# Side-chain swaps in a nanobody against Paraglomus 10634_t:CDS:1

The target was 10634_t:CDS:1 from Paraglomus, possibly a single domain of that protein.

Target sequence: MSVQKTTPLLRSERDLCYNFRDLYFSCLEKAGIEDPTKVEEDKVLRKKAETFGCLKKNDQYKRACPSSWVKYFNKKVILEKQRQAILDQINAEKQAT

Starting nanobody, numbered sequentially: QVQLVESGGGLVQAGGSLRLSCAASGRTSSIFITAWFRQAPGKEREFVAAVVDEDITFYADSVKGRFTISRDNAKNTVFLQMNSLKPEDTAVYYCAAARTAIGLRNPEFYAYWGQGTQVTVSS

Backbone model:
């Protein structure tokens, strides 16, 4: 059987997911880790995240959120930082002219 | 492998109180959520209450303000304090546990179940 069950999250379940997501991302910020996607791939960053206690928060986040949402939120963090950096550069160049 | 054992059921008069216990054993570190469901004869199993992680709680609208779910992490035990009981609360109460909180109100998402304990509320 290849059909997966799909259950829409209630508002309270969605808020639970957001709460654990925000706790994890706040932990990464305190640890100086900018890109959540690198924590999954880089042993050095994973060890740093472990030292700050972020791996437990990552586990809670993954258990509270649908896996597709975790993937999306992790990518969004670094994409938003990159977008803001480009905008800041554009604004700085406009002020210099 | 997780085993759940309920206790504390019984017969009580309307307006009375009961406290149910759910003791977990085995690989209890895998549990993220523990919940209570109940089933009256001829009805589907319905959500009552859940505790996620350490102390985040959820309740069915029909039991809010009357029932309290709590957790004793030192003993791997979850409690359901049932106050102001009504005849409509009569059911077999089941403890359930899962590794994730996805669909926490849906019994299909829970991997581990206890045997059930009967609660009967007489008028």
């Amino acid at each position: 059987m290849s059909v997966q069950k799909t259950t829409p999250l209630l508002r309270s379940e969605r808020d639970l997911c957001y709460n654990f997501r925000d706790l994890y991302f706040s932990c990464l910020e305190k640890a100086g880790i900018e890109d959540p996607t690198k924590v999954e791939e880089d042993k050095v960053l994973r060890k740093k995240a472990e030292t700050f206690g972020c791996l437990k928060k990552n586990d809670q986040y993954k258990r509270a959120c649908p896996s597709s949402w975790v993937k999306y939120f992790n990518k969004k963090v670094i994409l938003e930082k990159q977008r803001q950096a480009i905008l800041d550069q554009i604004n700085a160049e406009k002020q210099a002219t | 492998q997780v085993q759940l054992v309920e206790s504390g059921g019984g017969l009580v008069q309307a307006g009375g109180s009961l406290r149910l216990s759910c003791a977990a054993s085995g690989r209890t570190s895998s549990i993220f959520i523990t919940a209570w469901f109940r089933q009256a004869p001829g009805k589907e199993r319905e959500f009552v209450a859940a505790v996620v992680d350490e102390d985040i709680t959820f309740y069915a609208d029909s039991v809010k303000g009357r029932f309290t779910i709590s957790r004793d992490n030192a003993k791997n035990t979850v409690f359901l304090q049932m106050n102001s009981l009504k005849p409509e609360d009569t059911a077999v109460y089941y403890c359930a546990a899962a590794r994730t909180a996805i669909g926490l109100r849906n019994p299909e998402f829970y991997a581990y179940w206890g045997q059930g304990t009967q609660v009967t509320v007489s008028s």

All structures and binding outcomes below were computed, and none was measured.

## V52T and I102F

Predicted binding after V52T and I102F was greatly reduced relative to the starting design. The binder's V52 (CDR2) had rested against target L16, and its I102 (CDR3) against target C65 and P66. The mutant could not be placed reliably, so neither the added polarity nor the added bulk could be singled out.

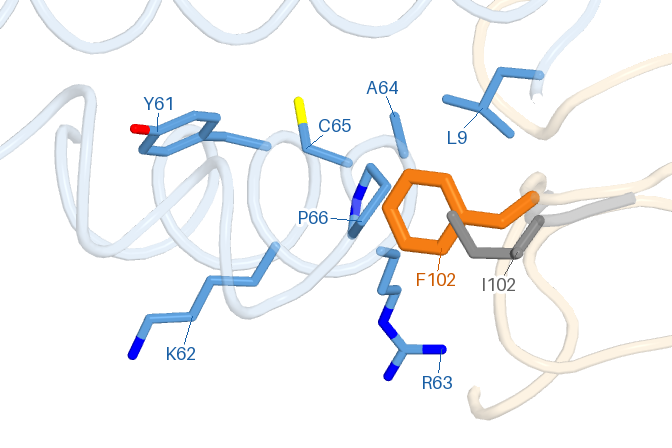
I102F, overlaid on the earlier pose near target L9, C65 and P66, with the old side chain gray, the new one orange and target residues blue. Here and below, any dashes link polar atoms that lie close in one sampled model; the description keeps to bonds found in a majority of the models.

## F32I and F58W

F32I with F58W produced much weaker modelled binding. The ring of F32 (CDR1) had touched target F20, Q60, R63 and A64, while F58 (CDR2) lay against target S12 and L16. No dependable pose emerged. Isoleucine may have covered too little surface, or tryptophan may have needed too much room.

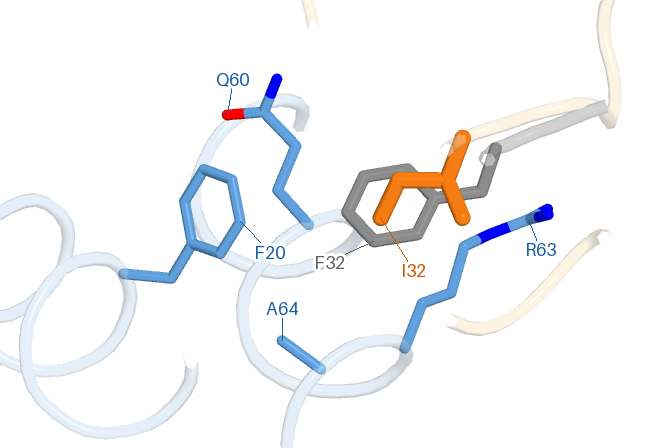
F32I beside target F20, Q60, R63 and A64.

## S30N and T100S

With S30N and T100S, predicted affinity was roughly maintained. The backbone of S30 (CDR1) had hydrogen-bonded to target R63, which N30 only grazed. In CDR3, T100 had leaned on the same arginine, and S100 hydrogen-bonded to its backbone instead. Loss and gain may have offset each other, and the starting design remained the current lead.

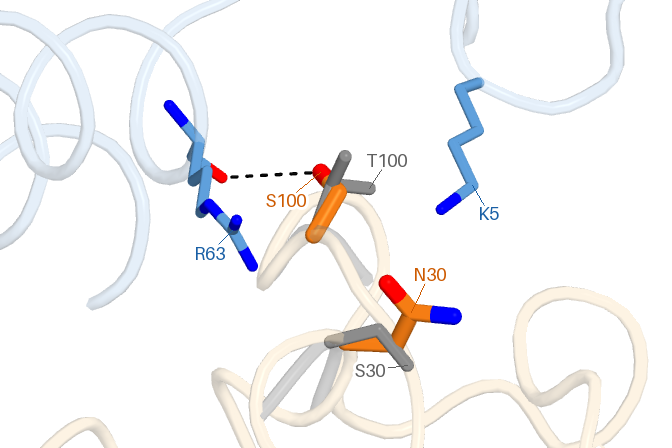
T100S and S30N with target K5 and R63.

## F58W and G103R

F58W and G103R sent computed binding far below that of the current lead. F58 had covered target S12 and L16, whereas G103 (CDR3) only brushed target L9 and E13. Arginine could in principle pair with that glutamate, but the complex was too uncertain to show it. Both swaps added bulk, and either could have caused crowding.

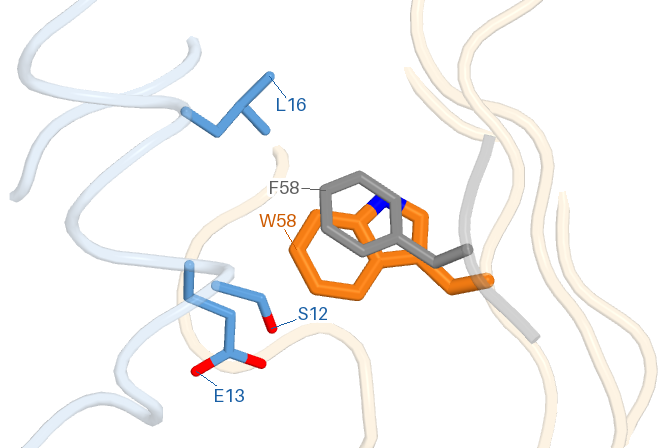
F58W next to target S12, E13 and L16.

## F32L, V52L and T100E

F32L, V52L and T100E together made the binder far inferior to the current lead in predicted binding. The original side chains had touched the target's F20/Q60/R63/A64 patch, L16 and R63, respectively. Although glutamate offered a complementary charge to R63, no reliable pose was found, and the three effects could not be separated.

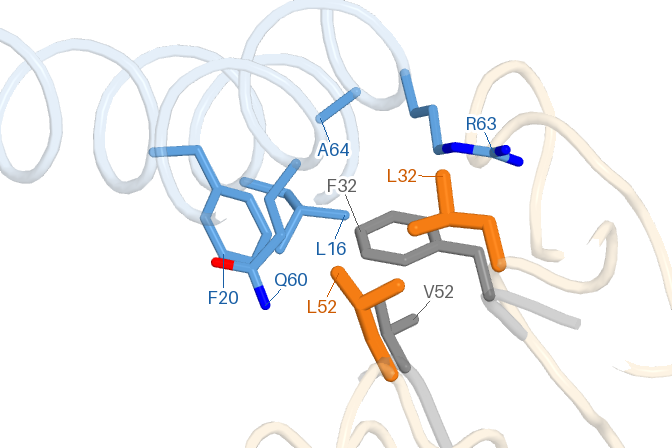
F32L and V52L with target L16, F20, Q60, R63 and A64.

## F32Y and L104I

In the model, F32Y with L104I appeared to compromise binding severely. L104 (CDR3) had lain against target E13 and hydrogen-bonded to it through its own backbone. The swaps only added a hydroxyl to the ring beside target F20 and moved a branch point at 104, yet the pose became uncertain. One or both sites may demand a precise shape.

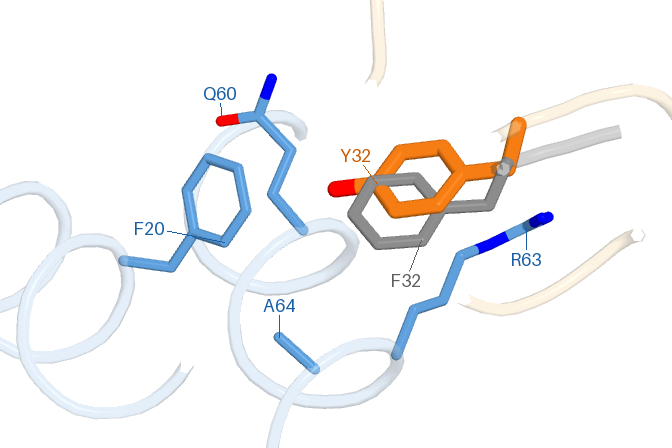
F32Y among target F20, Q60, R63 and A64.

## A101S and R105F

Predicted binding after A101S and R105F was improved, and this mutant became the current lead. In CDR3, S101 kept alanine's main-chain hydrogen bond to the backbone of target R63. R105 had touched target L10, and F105 reached both L10 and S12, plausibly a better setting for a nonpolar ring than for a charge. The binder's E54 also gained a salt bridge to target K56, and its G103 a backbone hydrogen bond to target E13. Neither swap was tested alone.

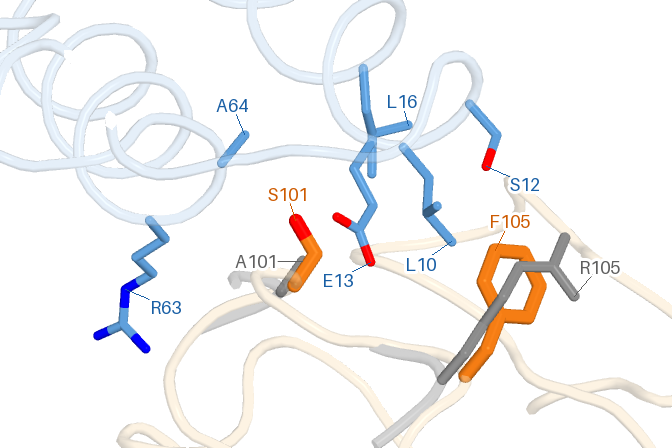
R105F and A101S with target L10, S12, E13, L16, R63 and A64.

## D53V and D55G

The CDR2 swaps D53V and D55G left modelled binding essentially unaltered and were not kept. D53 had hydrogen-bonded to target Q60, which valine merely skimmed, and position 55 made no lasting contact either way. The binder's E54 took over the bond to Q60, and both it and V52 settled against target F20. These gains may have balanced the losses, which included the backbone hydrogen bond from binder R99 to target R63.

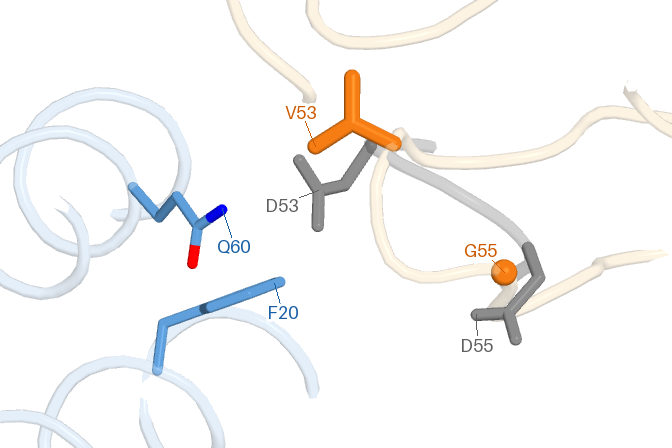
D53V and D55G near target F20 and Q60.

## S30A and D53V

With S30A and D53V, predicted affinity improved, and both swaps entered the current lead. A30 retained the backbone hydrogen bond to target R63, which needed no serine hydroxyl. This time V53 nestled against target F20 and Q60, and the binder's V52 and E54 also met F20, suggesting better burial of that ring. Binder T100 gained a hydrogen bond to the R63 backbone, while the E54 salt bridge and the R99 backbone bond disappeared. Since D53V had made little difference alongside D55G, its effect seemed to depend on the accompanying swap.

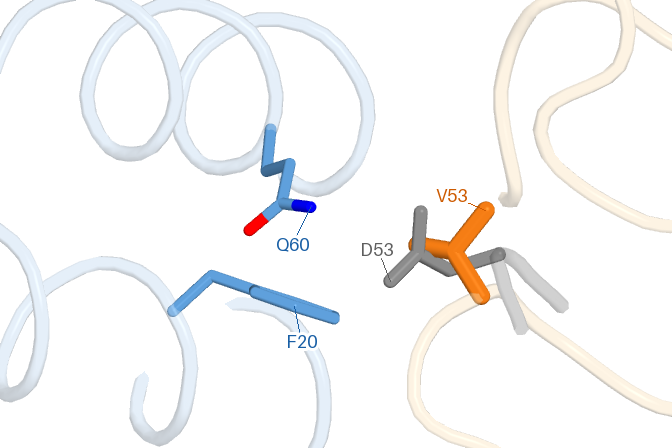
D53V beside target F20 and Q60.

## S29R and S101I

S29R and S101I put computed binding far below that of the current lead. S29 (CDR1) had scarcely reached target R63, whereas S101 was bonded to it main chain to main chain. The mutant had no trustworthy pose. Isoleucine may have crowded that close approach, or the new arginine may have been repelled by R63.

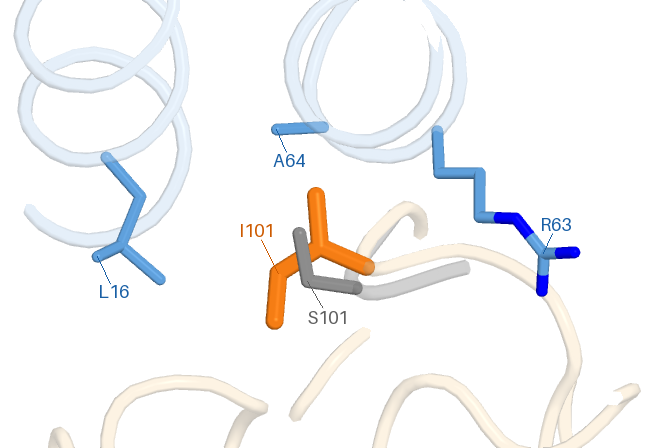
S101I with target L16, R63 and A64.

## S29D, L104S and F105M

S29D, L104S and F105M made the binder far inferior to the current lead in predicted binding. D29 stayed at the fringe of target R63, with no salt bridge. S104 kept the backbone bond to target E13 and replaced leucine's packing with a further hydrogen bond. M105 touched target L10 but no longer S12, and binder T100 lost its bond to R63. The added polar contact probably could not make up for the lost nonpolar surface.

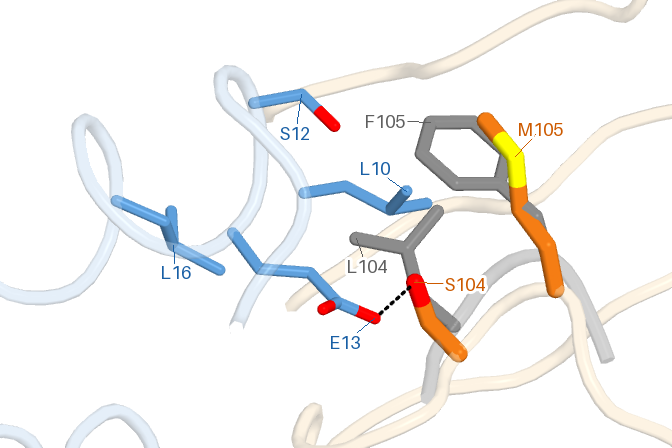
F105M and L104S with target L10, S12, E13 and L16.

## S101D and G103R

In the model, S101D with G103R appeared to compromise binding heavily. Both positions had bonded through their backbones, S101 to target R63 and G103 to target E13. Each new charge was opposite to that of its target neighbor, yet no reliable complex formed. This second poor result involving G103R hinted that space mattered more here than charge pairing.

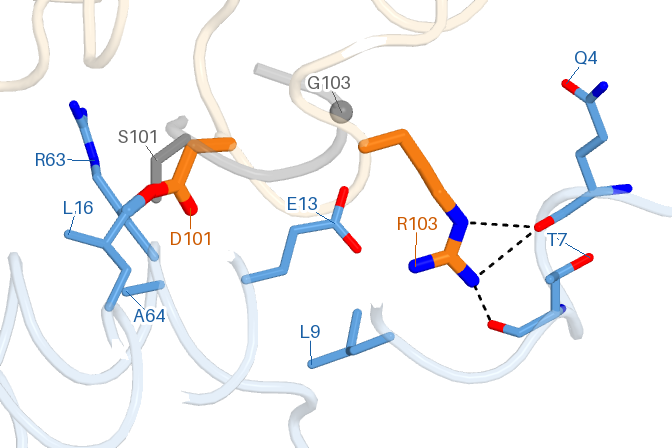
G103R and S101D with target residues including L9, E13, L16 and R63.

## I31F and I56V

Predicted binding after I31F and I56V was reduced. I31 (CDR1) had just brushed target R63, and F31 found no stable partner. I56 (CDR2) had spanned target L16 and F20, but the shorter valine reached only L16. Binder V53 also lost F20, and a hydrogen bond to target R63 passed from T100 back to R99. Thinner coverage of F20 was a plausible cause.

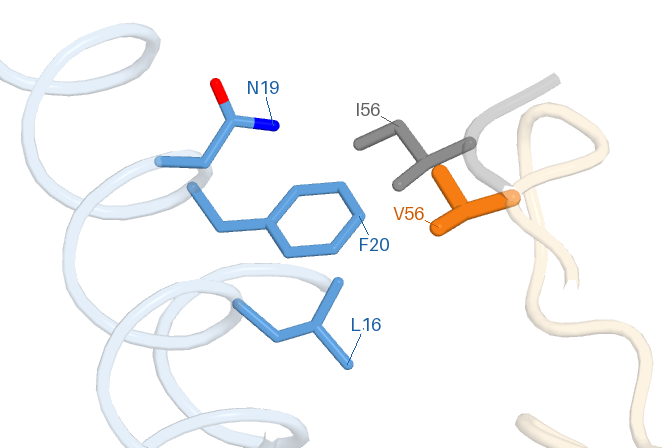
I56V near target L16, N19 and F20.

## V53F and R99Y

V53F with R99Y produced little change in modelled binding, so neither was kept. F53 touched target F20 and Q60 as valine had, but the binder's V52 and E54 lost contact with F20. In CDR3, R99 had held a positive charge close to target R63, and Y99 lay against that residue instead. Relief of repulsion may have been cancelled by poorer CDR2 packing.

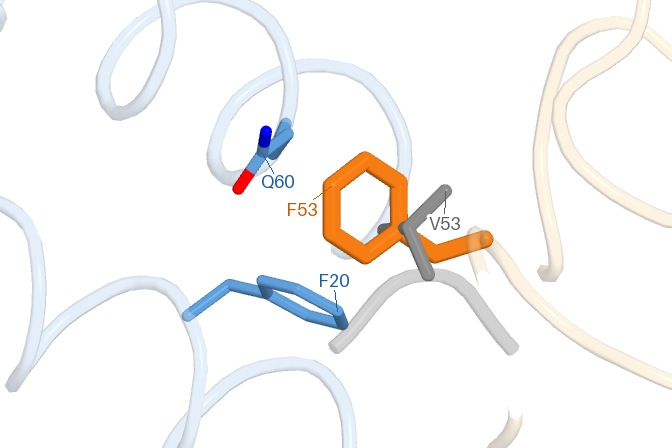
V53F beside target F20 and Q60.

## S29R and L104I

With S29R and L104I, predicted affinity worsened. R29, like serine, hardly touched target R63, and I104 preserved both the packing and the backbone bond at target E13. Binder T100 lost its hydrogen bond to R63 while R99 regained one. These contacts did not clearly explain the decline.

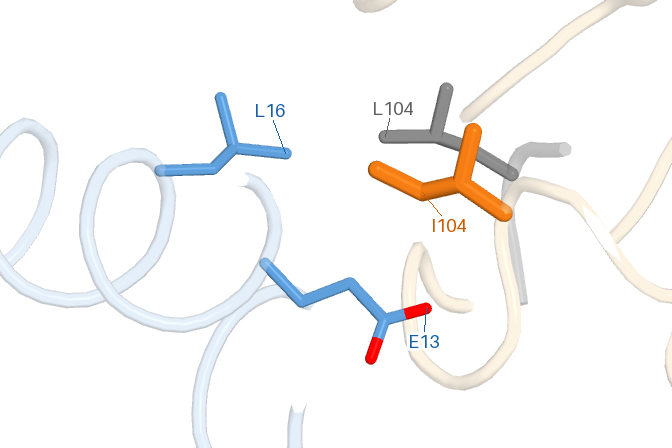
L104I next to target E13 and L16.

## R99T and S101A

R99T and S101A brought computed binding below that of the current lead. T99 removed the like charge but made only glancing contact with target R63, and A101 kept the main-chain bond. Binder F105 gained contact with target E13, but T100 lost its bond to R63 and I102 drew away from target L9. A subtle shift in CDR3 may have outweighed any electrostatic benefit.

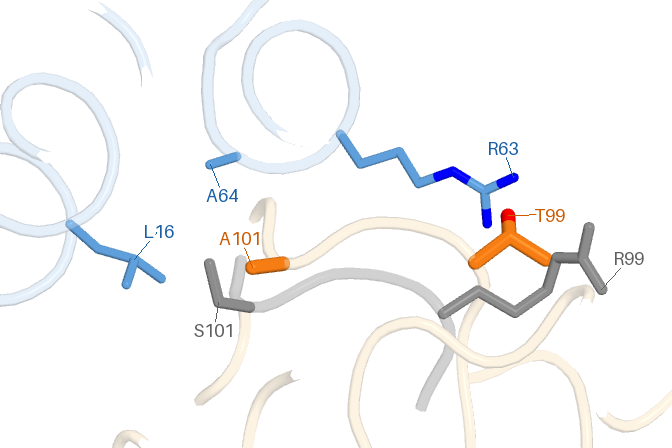
S101A and R99T with target L16, R63 and A64.

## F58L and I102L

F58L and I102L made the binder superior to the current lead in predicted binding, and both were carried forward. L102 added target A64 to isoleucine's contacts with L9, C65 and P66. L58 only skimmed target S12 and L16, where phenylalanine had packed, and binder E54 left target F20. The ring at 58 thus seemed dispensable, although the source of the gain was not isolated.

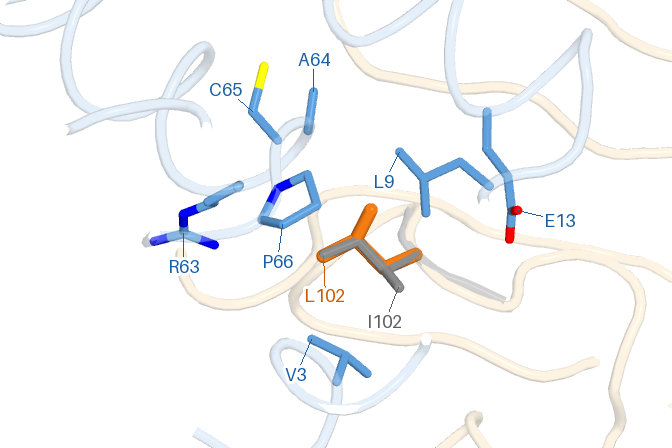
I102L with target residues including L9, A64, C65 and P66.

## R99G, L102I and F109A

In the model, R99G, L102I and F109A appeared to boost binding, and all three were kept. G99 only grazed target R63 and removed the positive charge beside it. Restoring I102 gave up target A64 but kept L9, C65 and P66. F109 (CDR3) had brushed target T6, and alanine made no persistent contact. Reduced repulsion may have helped, but the tyrosine and threonine mutants at 99 suggested that removing the charge did not guarantee a gain.

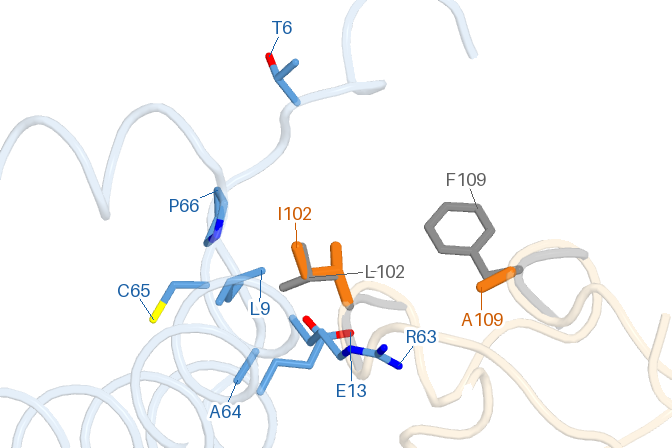
L102I and F109A with target residues including T6, L9, C65 and P66.

## The final design and what the target favors

This last mutant was the best overall, with a confidently modelled interface and far better predicted binding than the start. It carried S30A, D53V, F58L, R99G, A101S, R105F and F109A.

Final sequence: QVQLVESGGGLVQAGGSLRLSCAASGRTSAIFITAWFRQAPGKEREFVAAVVVEDITLYADSVKGRFTISRDNAKNTVFLQMNSLKPEDTAVYYCAAAGTSIGLFNPEAYAYWGQGTQVTVSS

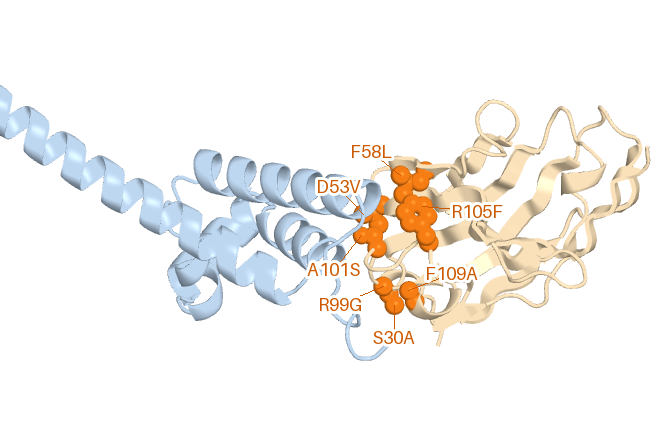
The final complex, with the target pale blue, the binder pale orange and side chains that differ from the start as orange spheres.

The predictions favored nonpolar coverage of the target's helical L16 and F20 by the binder's F32, V52, V53 and I56, with E54 hydrogen-bonding to target Q60. They also favored isoleucine or leucine at binder 102 against target L9, C65 and P66, leucine at 104 against E13, and phenylalanine at 105 against L10 and S12.

Polar recognition relied largely on backbone atoms. Binder A30, T100 and S101 bonded to target R63, and G103 and L104 to target E13. The preferred designs had small residues at 30, 101 and 103, and the best had no positive charge at 99.

The predictions disfavored mutants that replaced F32 or L104, shortened I56, put tryptophan at 58, or placed bulky or charged residues at 101 or 103. Charges added near target R63 or E13 never accompanied a gain. Because every mutant combined swaps, these preferences remained inferences about individual positions.